# Nanobody variants against an antitoxin SocA-like Panacea domain

The target was an antitoxin SocA-like Panacea domain-containing protein from Lactobacillaceae.

Target sequence: MFSNDDVLKEYLIENGNQYSDSVKEKIKAYLGGRKAVLGISSEQPKFKAVQLANWFRVNNYFARQFDYNVDPITQMQVVKLLYFAYGRFLVKSKKRLFSSPILHLQYGPVVEEVHQQFRGMVVLDPDKPDKQAFEDYNLVSSDAEINDLLQKIDEDYSDYTASGLSRITHRAGSPWSMTEKGKPIKDQLIFDQFTKTEE

Starting nanobody, numbered sequentially along the chain: EVQLVESGGGLVQPGGSLRLSCVGSGRFSSPFAVGWYRQAPGQEPEFLARISRRGYTKYADSVKGRFTISRDLAKSTVYLQMDYLKPEDTAVYYCNAYTGGFGGSAWGQGTQVTVSS

The two are predicted to dock like this:
């Protein structure tokens, strides 16, 4: 049975050149201190966090084709939607949705891989997403369990502004509030929080 | 497998009403939009109404004021309420759902509406 450290080591090998030295040190400390979450599979996630982000980008684009009241999605909306998806999947399916760390940043939990990919961008797709985003959308959509999860997350949260999502994640006792600034949010905290909300 | 199912068609007198239903399953249980179309024999399909996932509606001028599209998200169902029906409304009525992913869209099998004395 694979350890949680094996999953995170593979993530760093695959993605380490994207990170600053400071971020790399925080991820290494997380790996060294990470403990197995009880009842959670060590199975590697099917998709990278960026592929799941691309699902939300393309989903938003398609929604905008039929509803002019839908605004183009922002980076901060995407990273928070991914946080909620991660927590819900962790509880419901007993598996990790993606390998990227989720960090405590000033404006809430942030999926590091996605934040790095879209660094400097606020609105992700004022026009049409790129070809890679559509390919990832189609691939992720082909997995019924994950597609259903992401559709539910979109239904529950897509009408919130980034500030609205921040208020939800900043509540006292939340995983974000219990994590030191700049540090990865532990899976156990996320699991415990989403266990309460999924009941 | 059947992904969209229309129902509620039938025979009705002029001035009468019918409510059509379109039930989606699988990946069509929560589409980006659902539209209603109709086709009379020997004619091209005519757009009637569309409702987006978030409730934005659009109607063809030919049916504004007589037809109302609505949805029940819990039942994955979109309705077309048709009032003040006329003989020229006689057609097979189809729903169409847009998902944006693989396949893009789907059509139901159609339901016959006949407006006659």

All structures and binding effects described here were computed and are not experimental findings.

## CDR loops around the target's F62–Y68 segment

With Y56S and Y98V, engagement of the target was predicted to be severely impaired relative to the template (the best design so far, initially the starting nanobody). Binder Y56 had rested against target D67 and Y68, and binder Y98 against target F66. The variant could not be placed reliably, possibly because two small side chains could not cover the same surface. Neither replacement was kept.

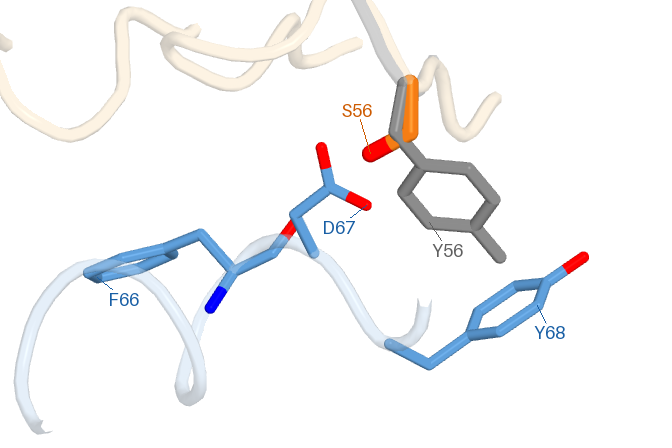
Y56S laid onto the earlier design's pose near target F66, D67 and Y68, with the old side chain gray, the new one orange and target residues blue. In every panel, a dashed line is a polar contact in that particular model; the description keeps to bonds found in a majority of the models.

Relative to the template, S30A, A33G and G100R made the modelled interaction much weaker. Binder S30 had hydrogen-bonded to target E155, A33 had touched target F66, and G100 had grazed target F62 and Y137. No dependable binding arrangement emerged. Loss of a hydroxyl, loss of a methyl group and added charged bulk were all plausible causes, and the template was retained.

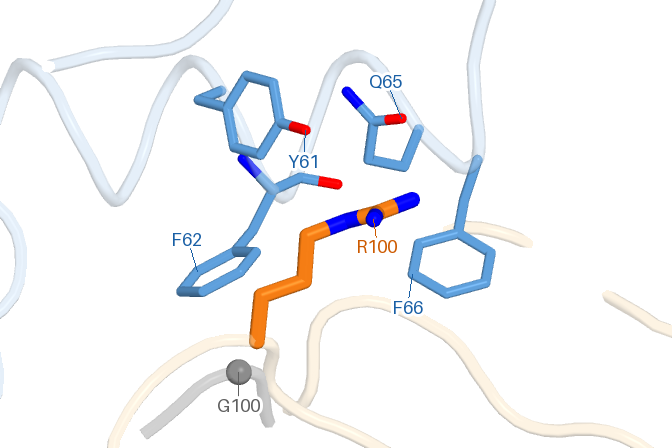
G100R laid onto the earlier design's pose near target Y61, F62, Q65 and F66.

Binding with Y56V, G100I and F102M was predicted to worsen sharply. The variant had no well-defined position on the target. Valine removed the binder ring that had met target D67 and Y68, while isoleucine added branched bulk near target F62 and Y137. Binder F102 had only brushed target N138, leaving little contact to lose there. The starting design remained the template.

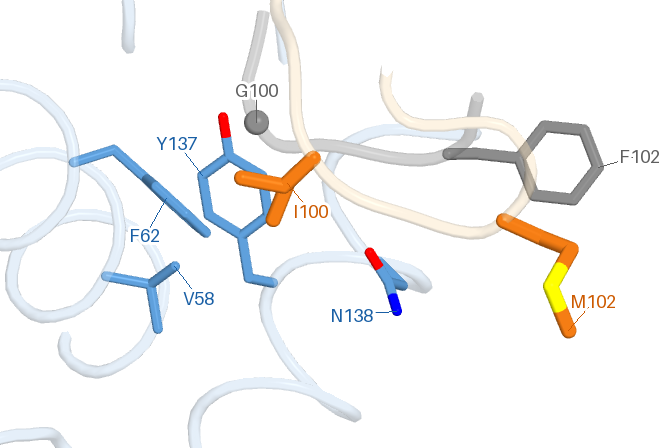
G100I and F102M with target V58, F62, Y137 and N138.

## CDR1 and CDR3 along the target helices

The variant carrying S30Y, F32Y and F102N was predicted to bind more tightly than the template. Binder Y32 kept the phenylalanine's packing against target N59, F62, A63 and F66, and added hydrogen bonds to target N59 and Y137. Binder Y30 exchanged the serine's hydrogen bond for packing against target Q151 and E155, while N102 stayed in marginal contact with target N138. Adding polar bonds without sacrificing ring contact was a plausible source of the gain, although no replacement was isolated. All three entered the template.

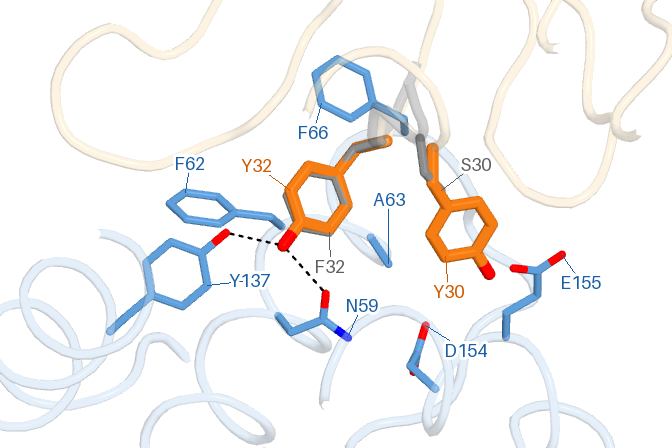
F32Y and S30Y with target N59, F62, A63, F66, Y137, D154 and E155.

P31A and Y98F, compared with the new template, produced much tighter predicted binding. Binder F98 lay against both F62 and F66 of the target, whereas the tyrosine had reached only F66, suggesting that a wholly nonpolar ring suited this aromatic patch. Binder position 31 had no persistent contact before or after, though removing proline may have let CDR1 adjust.

Elsewhere, binder Y30 gained a hydrogen bond to target D148 and left E155. Binder R54 came to rest against target D67, while S52 and Y56 lost their packing there. Both replacements were carried forward.

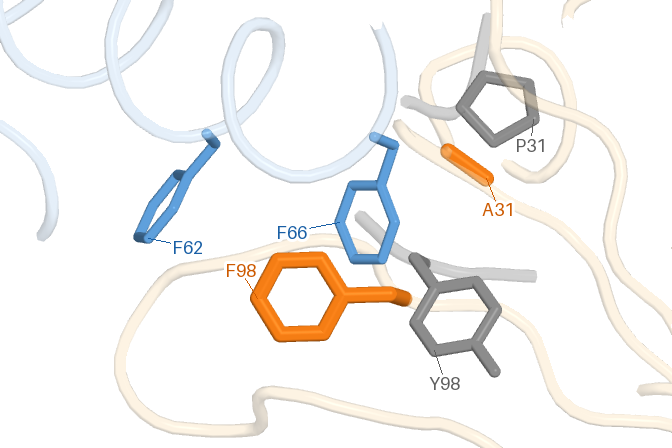
Y98F and P31A with target F62 and F66.

## The target's acidic and amide side chains

For R53T and G100A against the template, the computed advantage lay heavily with the template. Binder R53 in CDR2 had formed a hydrogen bond to target N59 and a salt bridge with target D154. Threonine lacks both the reach and the charge for this role, and alanine may also have disturbed the CDR3 backbone. The variant had no reliable placement and was discarded.

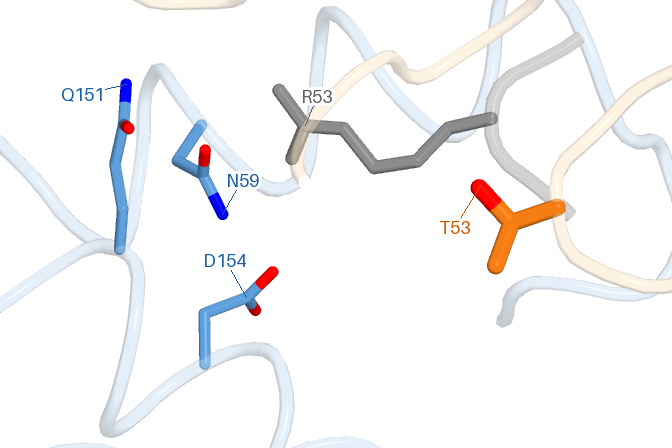
R53T with target N59, Q151 and D154.

With Y30F and S52D, engagement was expected to be greatly impaired. Binder F30 still packed against target D148 and Q151 but could not hydrogen-bond to D148. Binder S52 had touched target F66 and hydrogen-bonded to target D67, whereas aspartate placed a negative charge beside that same acid, probably causing repulsion.

Binder R54 traded packing on target D67 and V70 for a salt bridge with D67, Y56 left target Y68, and R53 gained a hydrogen bond to target Q151. The new bonds evidently did not compensate, and the template stood.

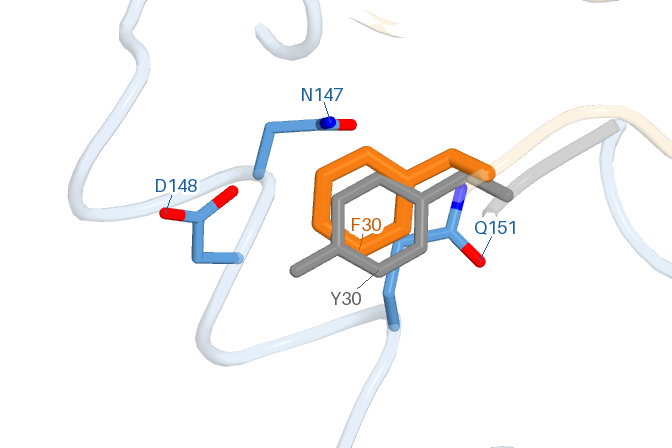
Y30F with target N147, D148 and Q151.

## The target's F66–V70 stretch and neighboring helices

Relative to the template, Y32F, Y56R and S105D made the predicted interaction weaker. Binder F32 preserved the ring packing but lost the hydrogen bonds to target N59 and Y137, and binder R53 also lost its bond to N59. Binder R56 maintained contact with target Y68 and added a hydrogen bond to the backbone of target F66. Binder position 105 made no lasting contact in either form. The losses around N59 may have outweighed the added bond, and nothing was kept.

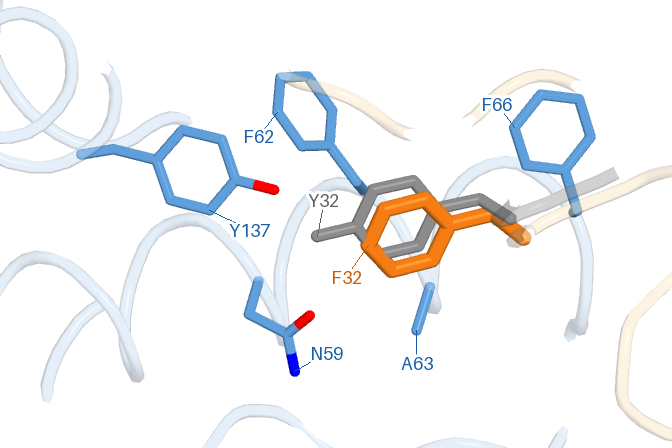
Y32F with target N59, F62, A63, F66 and Y137.

Binding with Y56M, T99L and G103F was predicted to improve. Binder M56 lay against target D67 and Y68, where the tyrosine had come to touch only Y68. Binder F103 supplied new packing against target S141, and R53 gained a hydrogen bond to target Q151. Binder L99, like the threonine, only skimmed target Y137. A flexible side chain along the target loop and a new ring at the CDR3 edge may both have helped. The three replacements joined the template together.

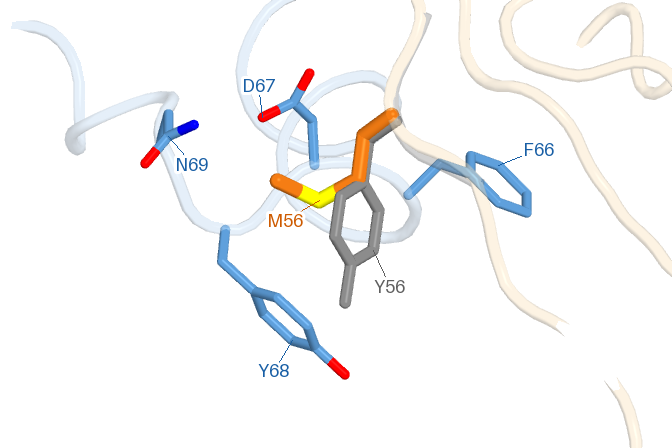
Y56M with target F66, D67, Y68 and N69.

The variant carrying R54N, M56Y and F103H was predicted to bind more loosely than this template. Binder R54 had packed against target V70, but the shorter asparagine scarcely reached V70 or D67. Binder H103, smaller and more polar than phenylalanine, kept only a faint contact with target S141. Binder Y56 touched target D67 and Y68 just as methionine had, so the contacts pointed more toward the other two positions. The template was unchanged.

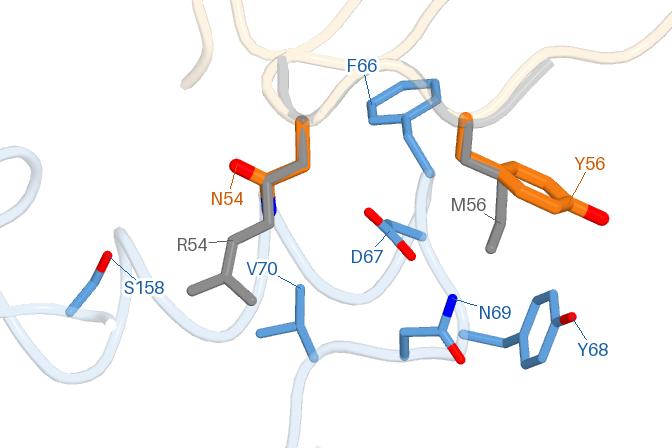
M56Y and R54N with target F66, D67, Y68, N69, V70 and S158.

## The target surface around N59, Y137 and N138

Y30R and Y32F, compared with the template, produced looser modelled binding. Binder R30 stayed against target Q151 and formed a salt bridge with target E155, but gave up the tyrosine's packing and hydrogen bond at target D148. Binder F32 again lacked the bonds to target N59 and Y137. An exposed salt bridge was apparently a poor exchange for these contacts, and both tyrosines were retained.

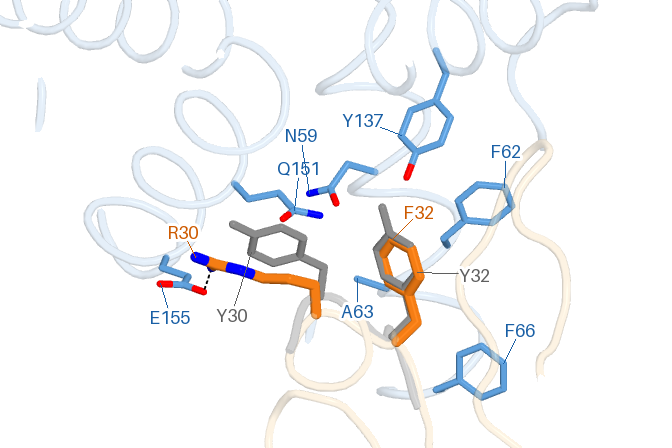
Y32F and Y30R with target N59, F62, A63, F66, Y137, Q151 and E155.

For Y32F, M56R and N102Y, the predicted advantage went to the template. By this stage, binder N102 packed against target N138 and hydrogen-bonded to it through both backbone and side chain. Tyrosine kept the backbone bond and packing and reached target S142, but lost the side-chain bond. Binder F32 lost the hydroxyl's bonds, and R56 touched target Y68 but not D67.

Binder R53 also lost its hydrogen bonds to target N59 and Q151, while R27 swapped a bond to the target S141 backbone for a salt bridge with target D148. The thinner hydrogen-bond network probably contributed, and the variant was set aside.

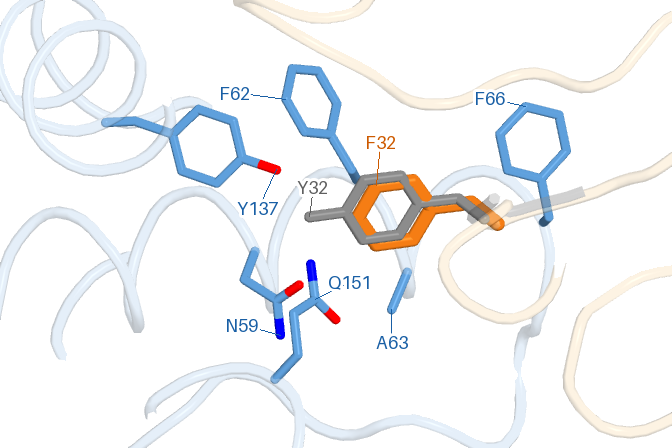
Y32F with target N59, F62, A63, F66, Y137 and Q151.

With Y32S and N102R, engagement was predicted to be severely impaired. Serine kept a hydroxyl at binder position 32, but lacked the ring that had covered target F62 and F66 and carried that hydroxyl toward Y137. Arginine replaced the compact binder amide paired with target N138. The resulting complex was too uncertain to assign contacts, and neither replacement was adopted.

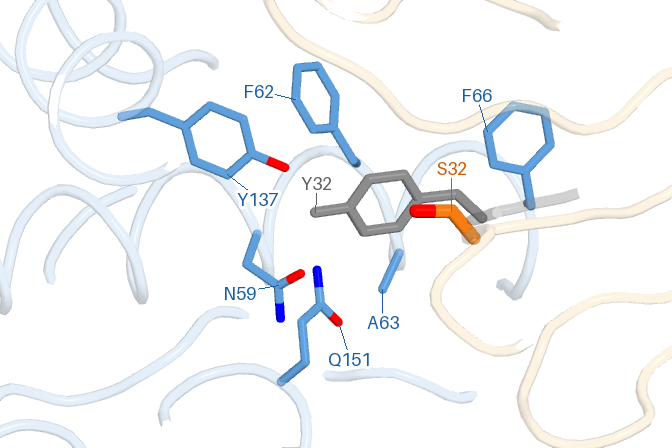
Y32S with target N59, F62, A63, F66, Y137 and Q151.

Relative to the template, Y32H, R54D and N102Q made the computed interaction far weaker. No credible arrangement was obtained, so any explanation was tentative. Histidine shortened the binder's reach toward target N59 and Y137, aspartate put a negative charge near target D67, and glutamine lengthened the amide facing target N138. The template was retained.

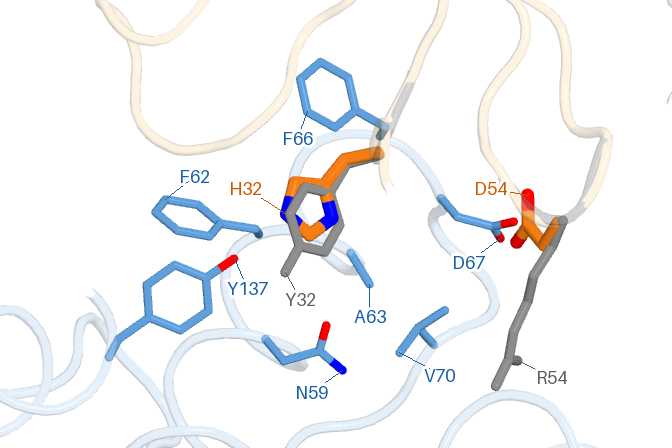
Y32H and R54D laid onto the earlier design's pose near target N59, F62, A63, F66, D67, V70 and Y137.

Binding with Y32W, R53F and L99V was expected to worsen greatly. The variant did not settle convincingly on the target. Phenylalanine could not reproduce the bonds from binder R53 to target N59, Q151 and D154, and tryptophan may have been too large for the site held by binder Y32. Binder L99 had made only a glancing contact with target Y137. None of the replacements was kept.

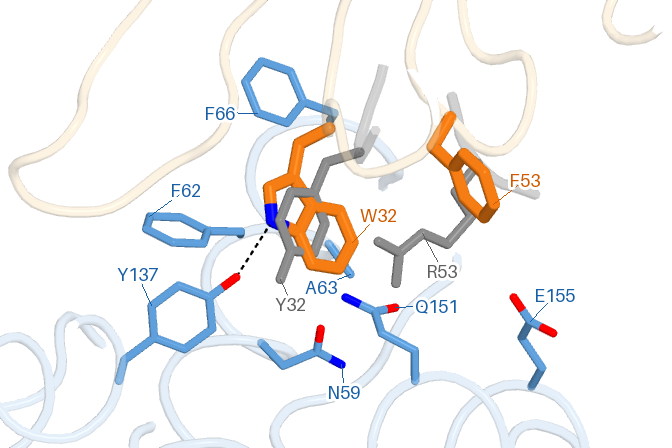
Y32W and R53F with target N59, F62, A63, F66, Y137, Q151 and E155.

The variant carrying G101I and N102L was predicted to bind much more loosely than the template. Binder I101 packed against target F62, where glycine had lightly touched F62, Y137 and N138. Binder L102 still met target N138 but made neither of the asparagine's hydrogen bonds. Binder R53 lost its bond to target Q151, and R54 gained one to target S158. Added hydrophobic bulk apparently could not substitute for a flexible, hydrogen-bonded CDR3 segment, and the template stood.

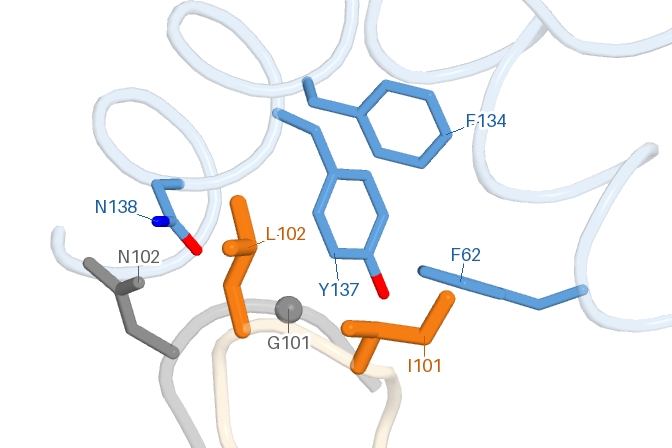
N102L and G101I with target F62, F134, Y137 and N138.

Y32F and M56R, compared with the template, produced looser predicted binding. Here binder R56 packed against target D67 and Y68, formed a salt bridge with D67 and hydrogen-bonded to Y68. Binder F32 kept its packing but lost the bonds to target N59 and Y137. A decline despite richer contacts at position 56 suggested that the Y32 hydroxyl mattered, although a cost from arginine could not be excluded. Both replacements were dropped.

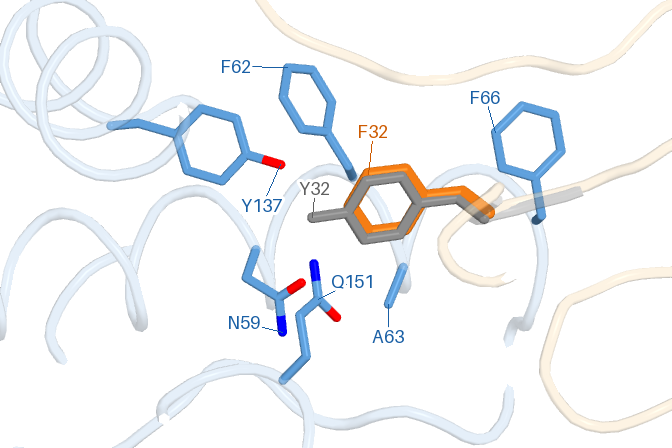
Y32F with target N59, F62, A63, F66, Y137 and Q151.

For Y32M, R54K and G100V, the modelled advantage lay strongly with the template. Binder M32 preserved the tyrosine's packing partners but not its hydrogen bonds. Binder K54 left target V70 for a salt bridge with target D159, and V100 packed against target F62 and Y137.

Binder R53 lost its bond to target N59, N102 lost its backbone bond to target N138, and R27 moved from the target S141 backbone to a salt bridge with D148. Valine may have displaced CDR3, but its effect was not separable from the others. The variant was not adopted.

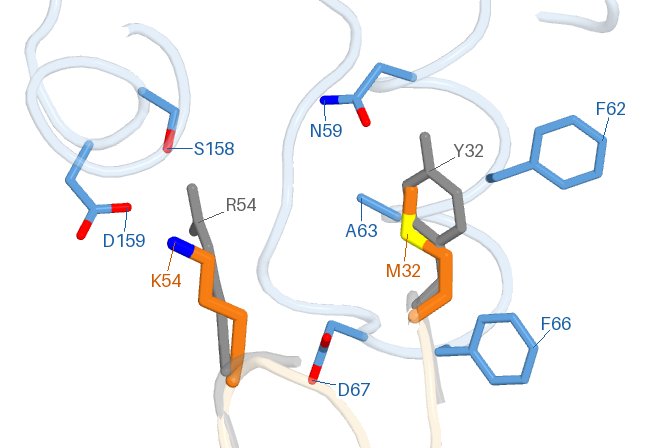
Y32M and R54K with target N59, F62, A63, F66, D67, S158 and D159.

## The complete interface

The best design carried S30Y, P31A, F32Y, Y56M, Y98F, T99L, F102N and G103F. It had a confidently modelled interface and was predicted to bind far better than the starting nanobody.

Final sequence: EVQLVESGGGLVQPGGSLRLSCVGSGRFSYAYAVGWYRQAPGQEPEFLARISRRGMTKYADSVKGRFTISRDLAKSTVYLQMDYLKPEDTAVYYCNAFLGGNFGSAWGQGTQVTVSS

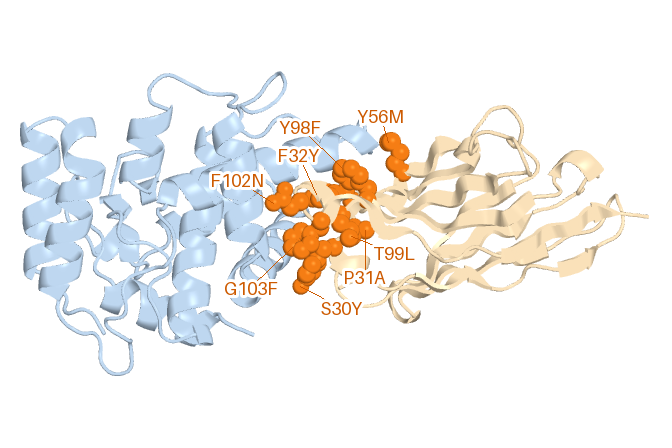
The whole final complex, with the target pale blue, the binder pale orange and side chains that differ from the start as orange spheres.

Because replacements were always made in groups, the preferences at individual positions were inferences. At the center, the predictions favored aromatic cover for target F62 and F66, supplied by binder Y32 and F98, with A33, R50 and S52 also touching F66. Tyrosine suited binder position 32, apparently because it combined that packing with hydrogen bonds to target N59 and Y137.

Around this center, they favored binder Y30 against target D148 and Q151, and R53 bridging target N59, Q151 and D154. Along the target loop, they favored a small neutral hydrogen-bond donor at binder position 52 and long side chains at 54 and 56, arginine against target V70 and methionine against D67 and Y68. At the other edge, binder N102 paired with target N138, while F103 and R27 engaged target S141.

The predictions disfavored acidic binder residues near target D67, small side chains at binder position 56, and any tested substitute for binder Y32 or R53. Every variant that replaced binder G100 or G101 also fared much worse. Overall, they favored preserving ring packing and its neighboring hydrogen bonds over trading them for new salt bridges or hydrophobic bulk.